Biochemist: The target is a DUF503 domain-containing protein: MPFSRIDNLPEGTLDADVWVAVVSLHLPEAQSLKGRRALVHPIVERAAKAGFAAADLSKGDRWQRAELAFAAVGRPGSGLKDRLSLFVDDLSRDPRLALLDVALEER

The starting minibinder is: SEEQKEKLKEIIKKLMEQTDDEDFRKILENLLKDLESGKLTPEQVAQKVVRAIGSFPENENYLEQLLALGVIFPNLAPEVEKVYEKILEAQ

Predicted structure:
């Protein structure tokens, strides 16, 4: 089968925007890798409730550092980038977190 | 208060000058932005600064600014004391 695309569909019905945010956090209260997980897990749950996929990308034994990815898919023009950006920016309101770096990228 | 906000800005800028740690500088830069925009209150930012100092206890040059935070924001004094002890232990 040489084609998997559907021809003649209405414009925009198969189009989707995909955005990814990669976020570095400092966790001053974390005292162990288990402690880091306890701080990250609620963030992942909040992302899911906001309609985002989330992944903990943290490496090694740096328990005061978390690396997270958030991804969103949506219709073109739905404000997807802004919703994701606002979600990430809102993380700094949590007194247990400090924002280090944010990279926001369309895929 | 506006006076607390201005003193806190000066403290953050001085800490940024004192630090050689890129992560600490990034944290301070983001906190300064949050303070200036009004996203966080001076009290919220000050608490985050105290906690951040506690994660970089090797540099005793932060002690002057740490203690100033406890004077400017008296409700943070217990946390300031805890961080002060961490810095002493790291020496």

Structural biologist: All structures and outcomes here are computed rather than measured, so real binding may differ.

Biochemist: Could the binder swaps K39I/K48R weaken the interaction?

Structural biologist: Yes, they are predicted to weaken it greatly. The binder's loop residue K39 hydrogen-bonds to target D89, S92 and R93, while K48, in helix 3, bonds to the target backbone at S92, D94 and L97. The variant has no reliable placement, so I can't describe its contacts or blame one swap.

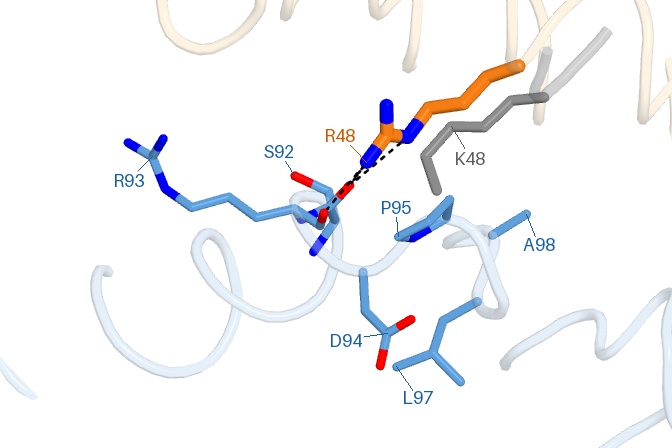
K48R near target S92, D94 and L97, with the old side chain gray, the new one orange and target residues blue. Only one of the repeated predictions is pictured each time, with dashes for its possible hydrogen bonds; the text goes by what most predictions agree on, which may be fewer bonds.

Biochemist: How would you tag K39D/S55N: better, worse or tie?

Structural biologist: Far worse, by prediction, with no dependable pose. Binder S55, in helix 3, originally hydrogen-bonds to target H26. Asparagine may disturb that bond, and aspartate at 39 may repel target D89.

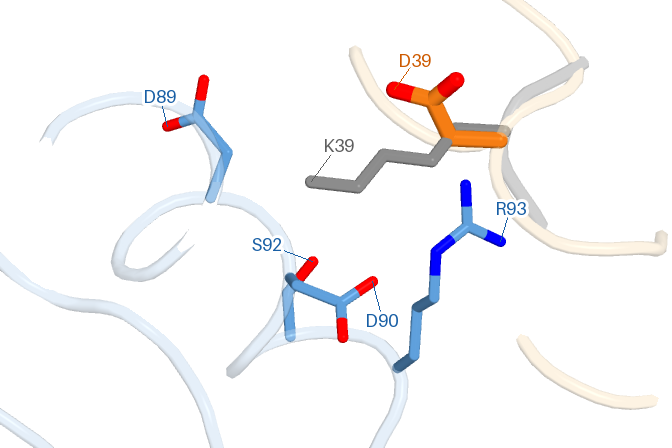
K39D laid onto the earlier pose, beside target D89, S92 and R93.

Biochemist: Consider D23E/K39R. Does it raise, lower or preserve binding?

Structural biologist: It lowers predicted binding sharply. Binder D23, in helix 2, forms salt bridges with target R62 and R65. Both swaps preserve charge, yet the docking becomes uncertain, suggesting that length or shape matters at one or both sites.

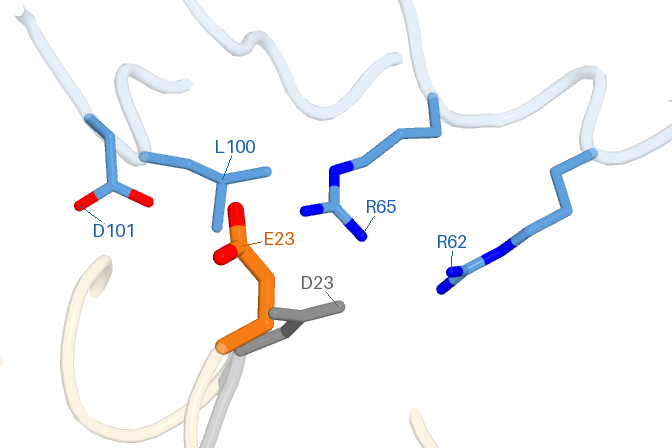
D23E laid onto the earlier pose, beside target R62, R65 and L100.

Biochemist: In the model, does L40N/K48R tighten or loosen the complex?

Structural biologist: It loosens it severely, leaving no convincing arrangement. The binder's loop residue L40 rests against target R93. Polar asparagine may pack less well there, though K48R could also be responsible.

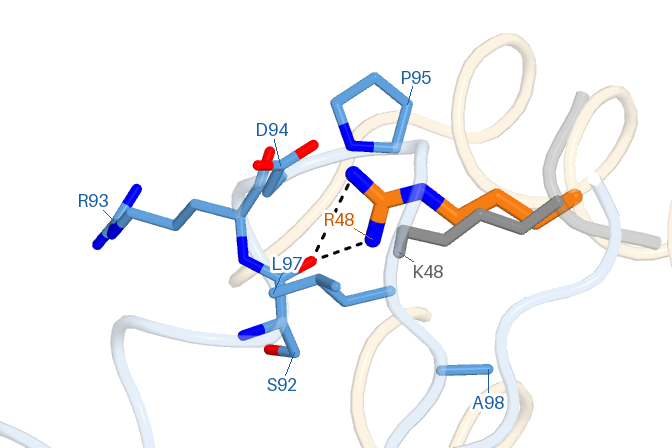
K48R near target S92, R93, D94 and L97.

Biochemist: Tell me whether K26Y/N30M improves affinity.

Structural biologist: No, predicted affinity drops steeply, and the new contacts are unclear. In binder helix 2, K26 pairs with target D101, and N30 hydrogen-bonds to the target backbone at L99 and L100. Tyrosine lacks the charge and methionine the amide, so either loss could matter.

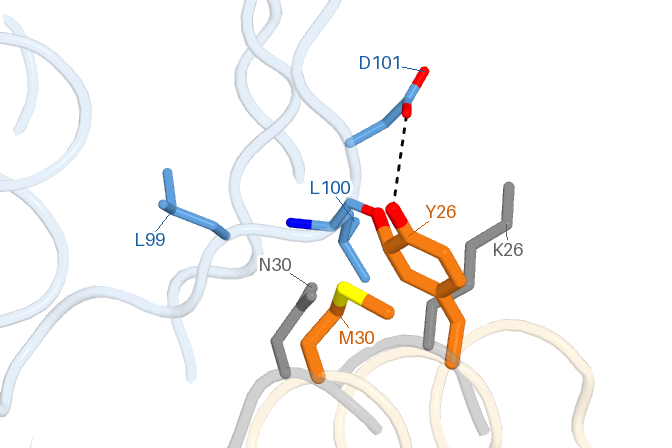
K26Y/N30M beside target L99, L100 and D101.

Biochemist: Could V83T/Q91N weaken the interaction?

Structural biologist: Unlikely; it is expected to stay similar. Binder position 83, in helix 5, and position 91, at the chain's end, make no lasting target contact before or after. The starting sequence remains the working design.

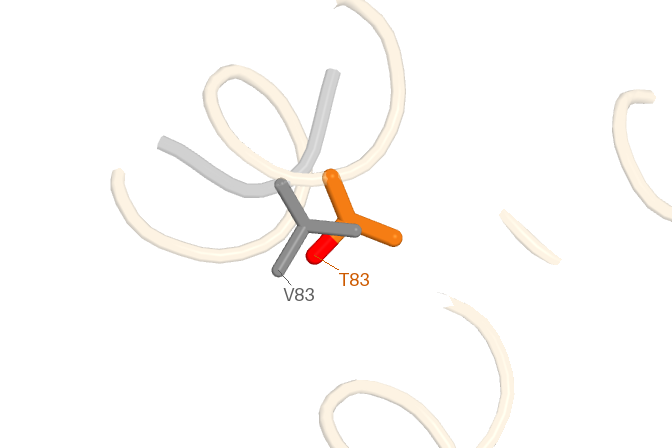
V83T, with no target residue close enough to draw.

Biochemist: Is D21E/R51K better, worse or a tie?

Structural biologist: Better in the prediction, and it becomes the working design. At binder position 51, in helix 3, lysine does what arginine did: it lies against target P28, forms a salt bridge with target E29 and bonds to the backbone of target P95. Binder loop position 21 has no stable contact either way, so the contacts don't explain the gain.

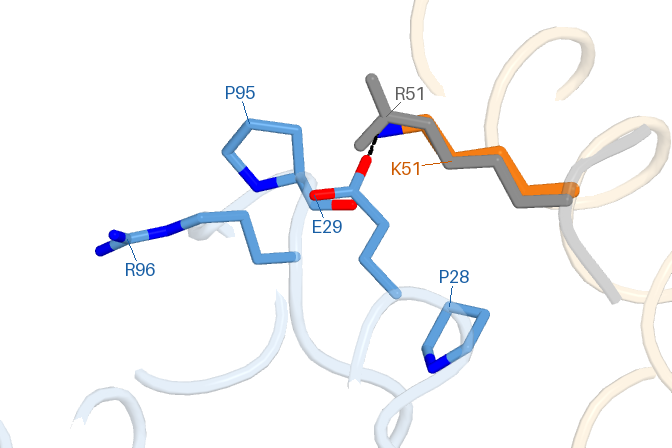
R51K beside target P28, E29 and P95.

Biochemist: Does K26A/K48R raise, lower or preserve binding?

Structural biologist: It lowers predicted binding. Binder A26 still touches target L100 but loses the salt bridge to D101. Binder R48 bonds to the target backbone at S92 and R93 and leans on P95, giving up D94 and L97. Binder N30 also loses its bond to target L100, and K51 its contacts with target P28 and P95, so the disturbance appears to spread.

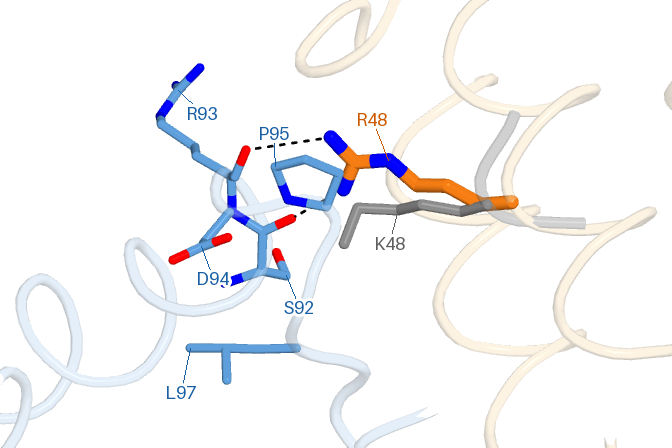
K48R among target S92, R93, D94, P95 and L97.

Biochemist: Does I27L/S55L tighten or loosen the modelled complex?

Structural biologist: It loosens it greatly, and no trustworthy pose emerges. Binder I27, in helix 2, nestles against target strand residues H26, A98 and L100. Leucine branches differently and may fit poorly, while at 55 it cannot supply serine's hydrogen bond.

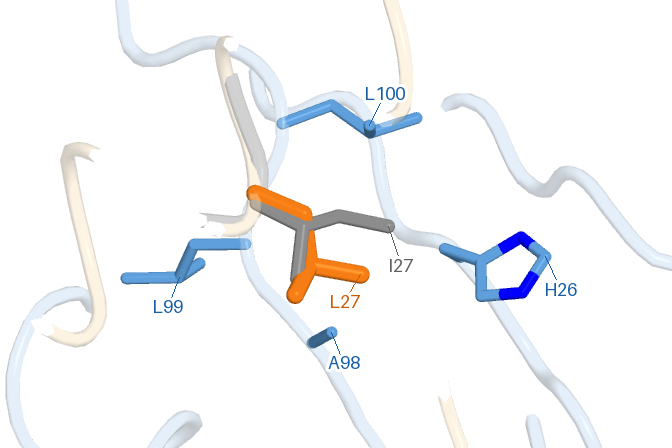
I27L laid onto the earlier pose, against target H26, A98 and L100.

Biochemist: Does D23E/I27V improve affinity?

Structural biologist: No, computed affinity falls a long way, and the binder's placement is uncertain. Longer glutamate may misalign the salt bridges to target R62 and R65, and smaller valine may underfill isoleucine's patch. This step cannot separate the two.

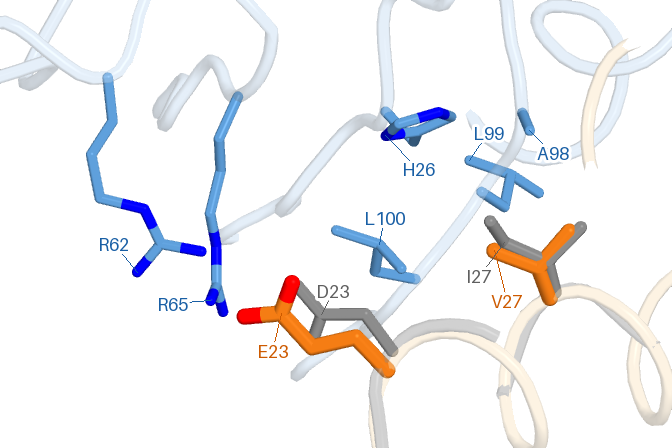
D23E/I27V laid onto the earlier pose, near target H26, R62, R65 and L100.

Biochemist: Could K39Y/K51E weaken the interaction?

Structural biologist: Yes, a large weakening is predicted, without a credible pose. Glutamate at binder position 51 would face the similarly negative target E29. That could suffice, so it is unclear how tyrosine itself suits the site by target D89 and R93.

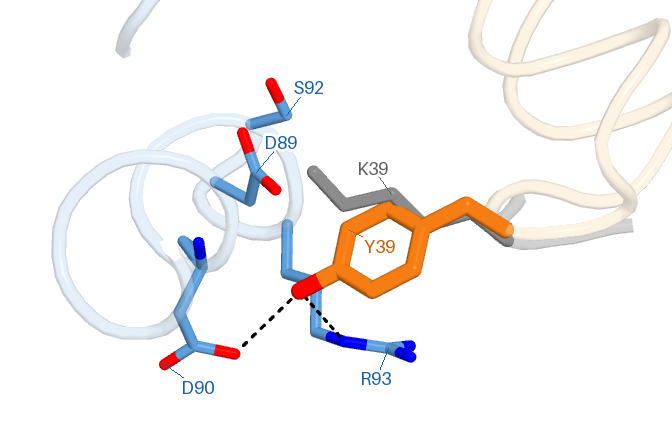
K39Y beside target D89, S92 and R93.

Biochemist: Tag the binder swaps E29K/N75A: better, worse or tie.

Structural biologist: Better, as modelled, and both are carried forward. Neither position, in helices 2 and 5 respectively, holds a target contact before or after. The only new feature is binder K26 lying near the like-charged target R65, which doesn't account for an improvement.

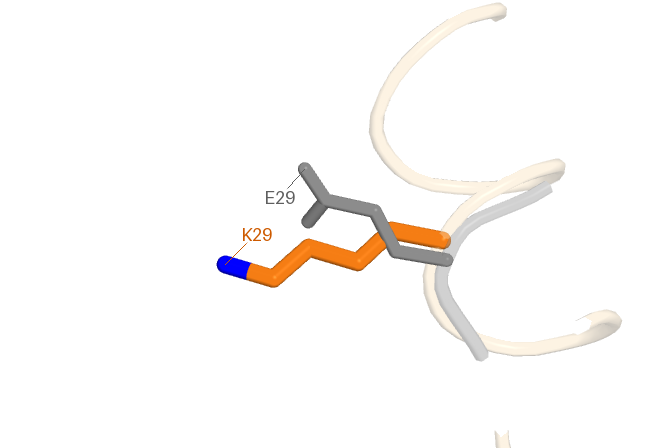
Binder E29K, with no target residue near enough to show.

Biochemist: Consider I72T/E89A. What happens to binding?

Structural biologist: Predicted binding is roughly preserved. These binder positions, in helices 4 and 5, don't consistently touch the target in either form. The working design stays as it is.

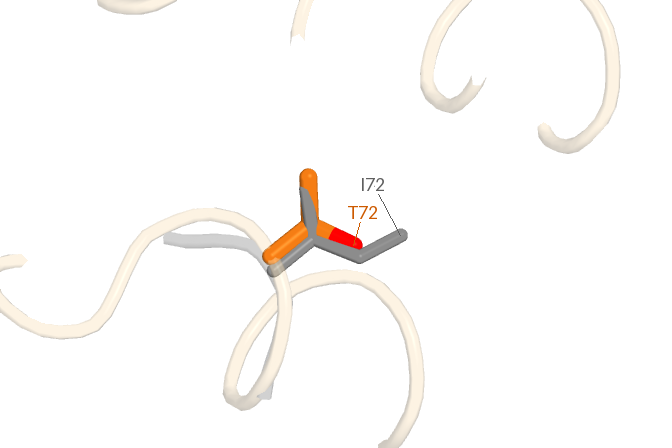
I72T, with no target residue within drawing range.

Biochemist: In the model, does D34S/K51S tighten or loosen the complex?

Structural biologist: It loosens it greatly. Binder S51 only grazes target P28 and loses the links to target E29 and P95, probably because serine is short and uncharged. Position 34, in binder helix 2, gives up a faint contact with target S92, and binder K39 stops packing against target R93.

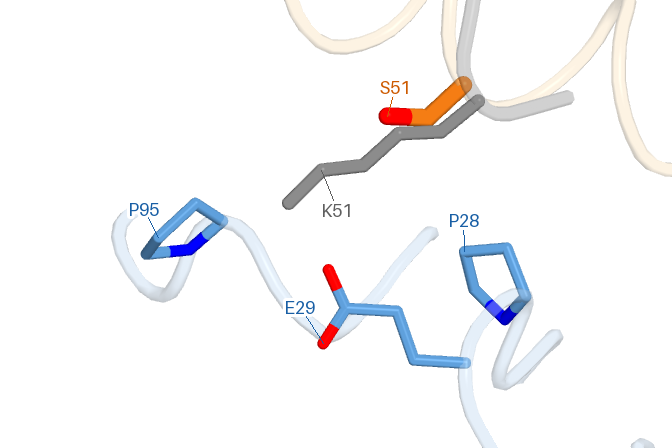
K51S near target P28, E29 and P95.

Biochemist: Can you tell me whether K39F/N61E improves affinity?

Structural biologist: Yes, predicted affinity improves, and both swaps join the working design. Binder F39 gives up hydrogen bonds to target D89 and S92 but lies against D89 and R93, keeping its own backbone bond to R93. Binder K48 gains packing with target S92, and K51 with target E29 and P95, although K51's bond to P95 and binder K26's contact with target L100 disappear. The ring plausibly makes a good cover for this helix surface, but N61E, in binder helix 4, may contribute despite making no lasting contact.

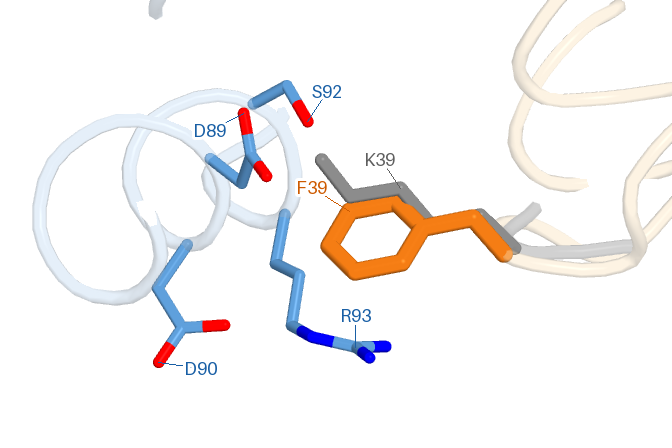
K39F beside target D89, S92 and R93.

Biochemist: Could K51Y/F56Y weaken the interaction?

Structural biologist: Yes, it is expected to weaken it greatly. Binder Y51 loses the salt bridge and only brushes target P28, E29 and P95. The binder's loop residue F56 sat against target H26, which Y56 hardly reaches. Binder K26 regains target L100, but S55 loses its packing against target P28.

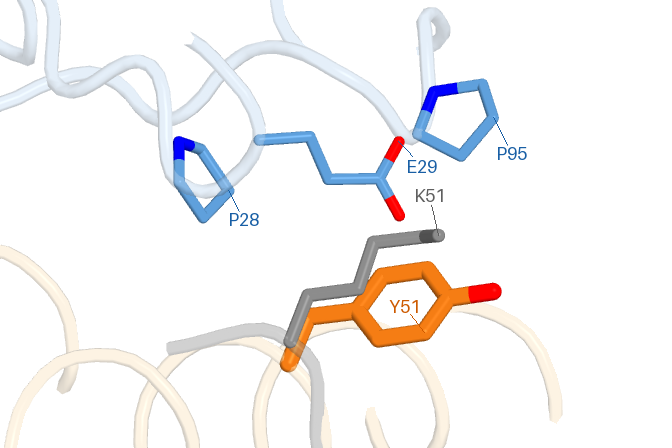
K51Y near target P28, E29 and P95.

Biochemist: And K51R/F56Y: better, worse or tie?

Structural biologist: Far worse in the prediction. Binder R51 keeps the salt bridge to target E29 and bonds to the target's P95 backbone, but packs less broadly than lysine. Binder Y56 adds a hydrogen bond to target H26, while S55 again loses target P28. These modest shifts don't readily explain so large a drop.

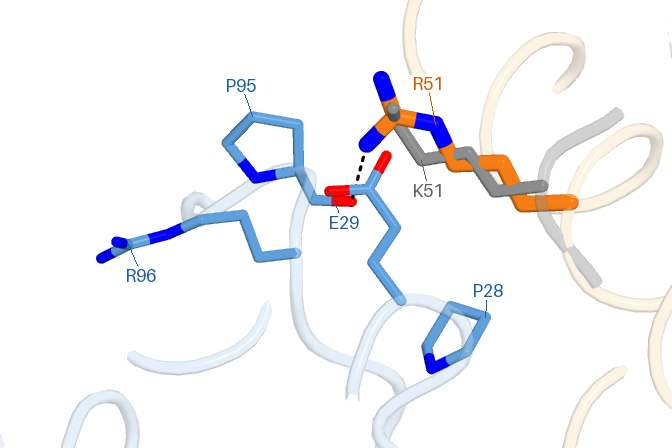
K51R beside target P28, E29 and P95.

Biochemist: Which design comes out best overall?

Structural biologist: The one carrying D21E/E29K/K39F/R51K/N61E/N75A, predicted to be far better than the start, with a confidently modelled interface: SEEQKEKLKEIIKKLMEQTDEEDFRKILKNLLKDLESGFLTPEQVAQKVVKAIGSFPENEEYLEQLLALGVIFPALAPEVEKVYEKILEAQ

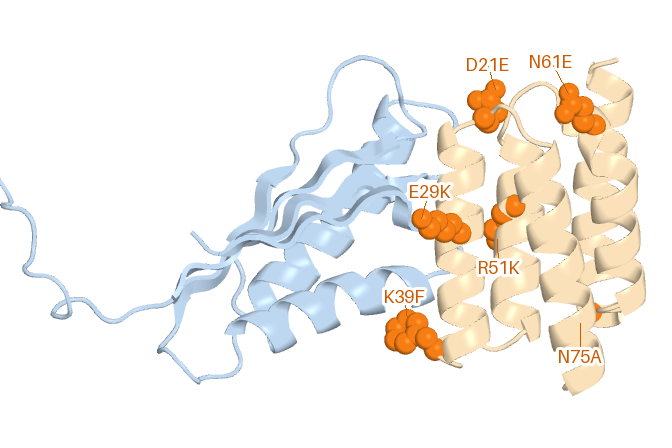
The whole final complex, with the target pale blue, the binder pale orange and side chains that differ from the start as orange spheres.

Biochemist: What does this target want from a binder?

Structural biologist: The predictions favor matched charges around a closely fitted patch. On binder helix 2, that means aspartate at 23 for target R62 and R65, lysine at 26 for target D101, isoleucine at 27 for target H26, A98 and L100, and asparagine at 30 for the target's strand backbone. In the following loop, they favor phenylalanine at 39 and leucine at 40 against target R93. Further along, lysine at 48 bonds to the target backbone, lysine at 51 pairs with target E29, and serine at 55 and phenylalanine at 56 meet target H26.

They disfavor losing the positive charge at 26 or 51, reshaping 27, or enlarging 55. Even the conservative-looking D23E, K48R and F56Y appear only in poorer variants. Since every swap comes paired, these preferences are inferences, but they suggest matching side-chain length and shape as carefully as charge.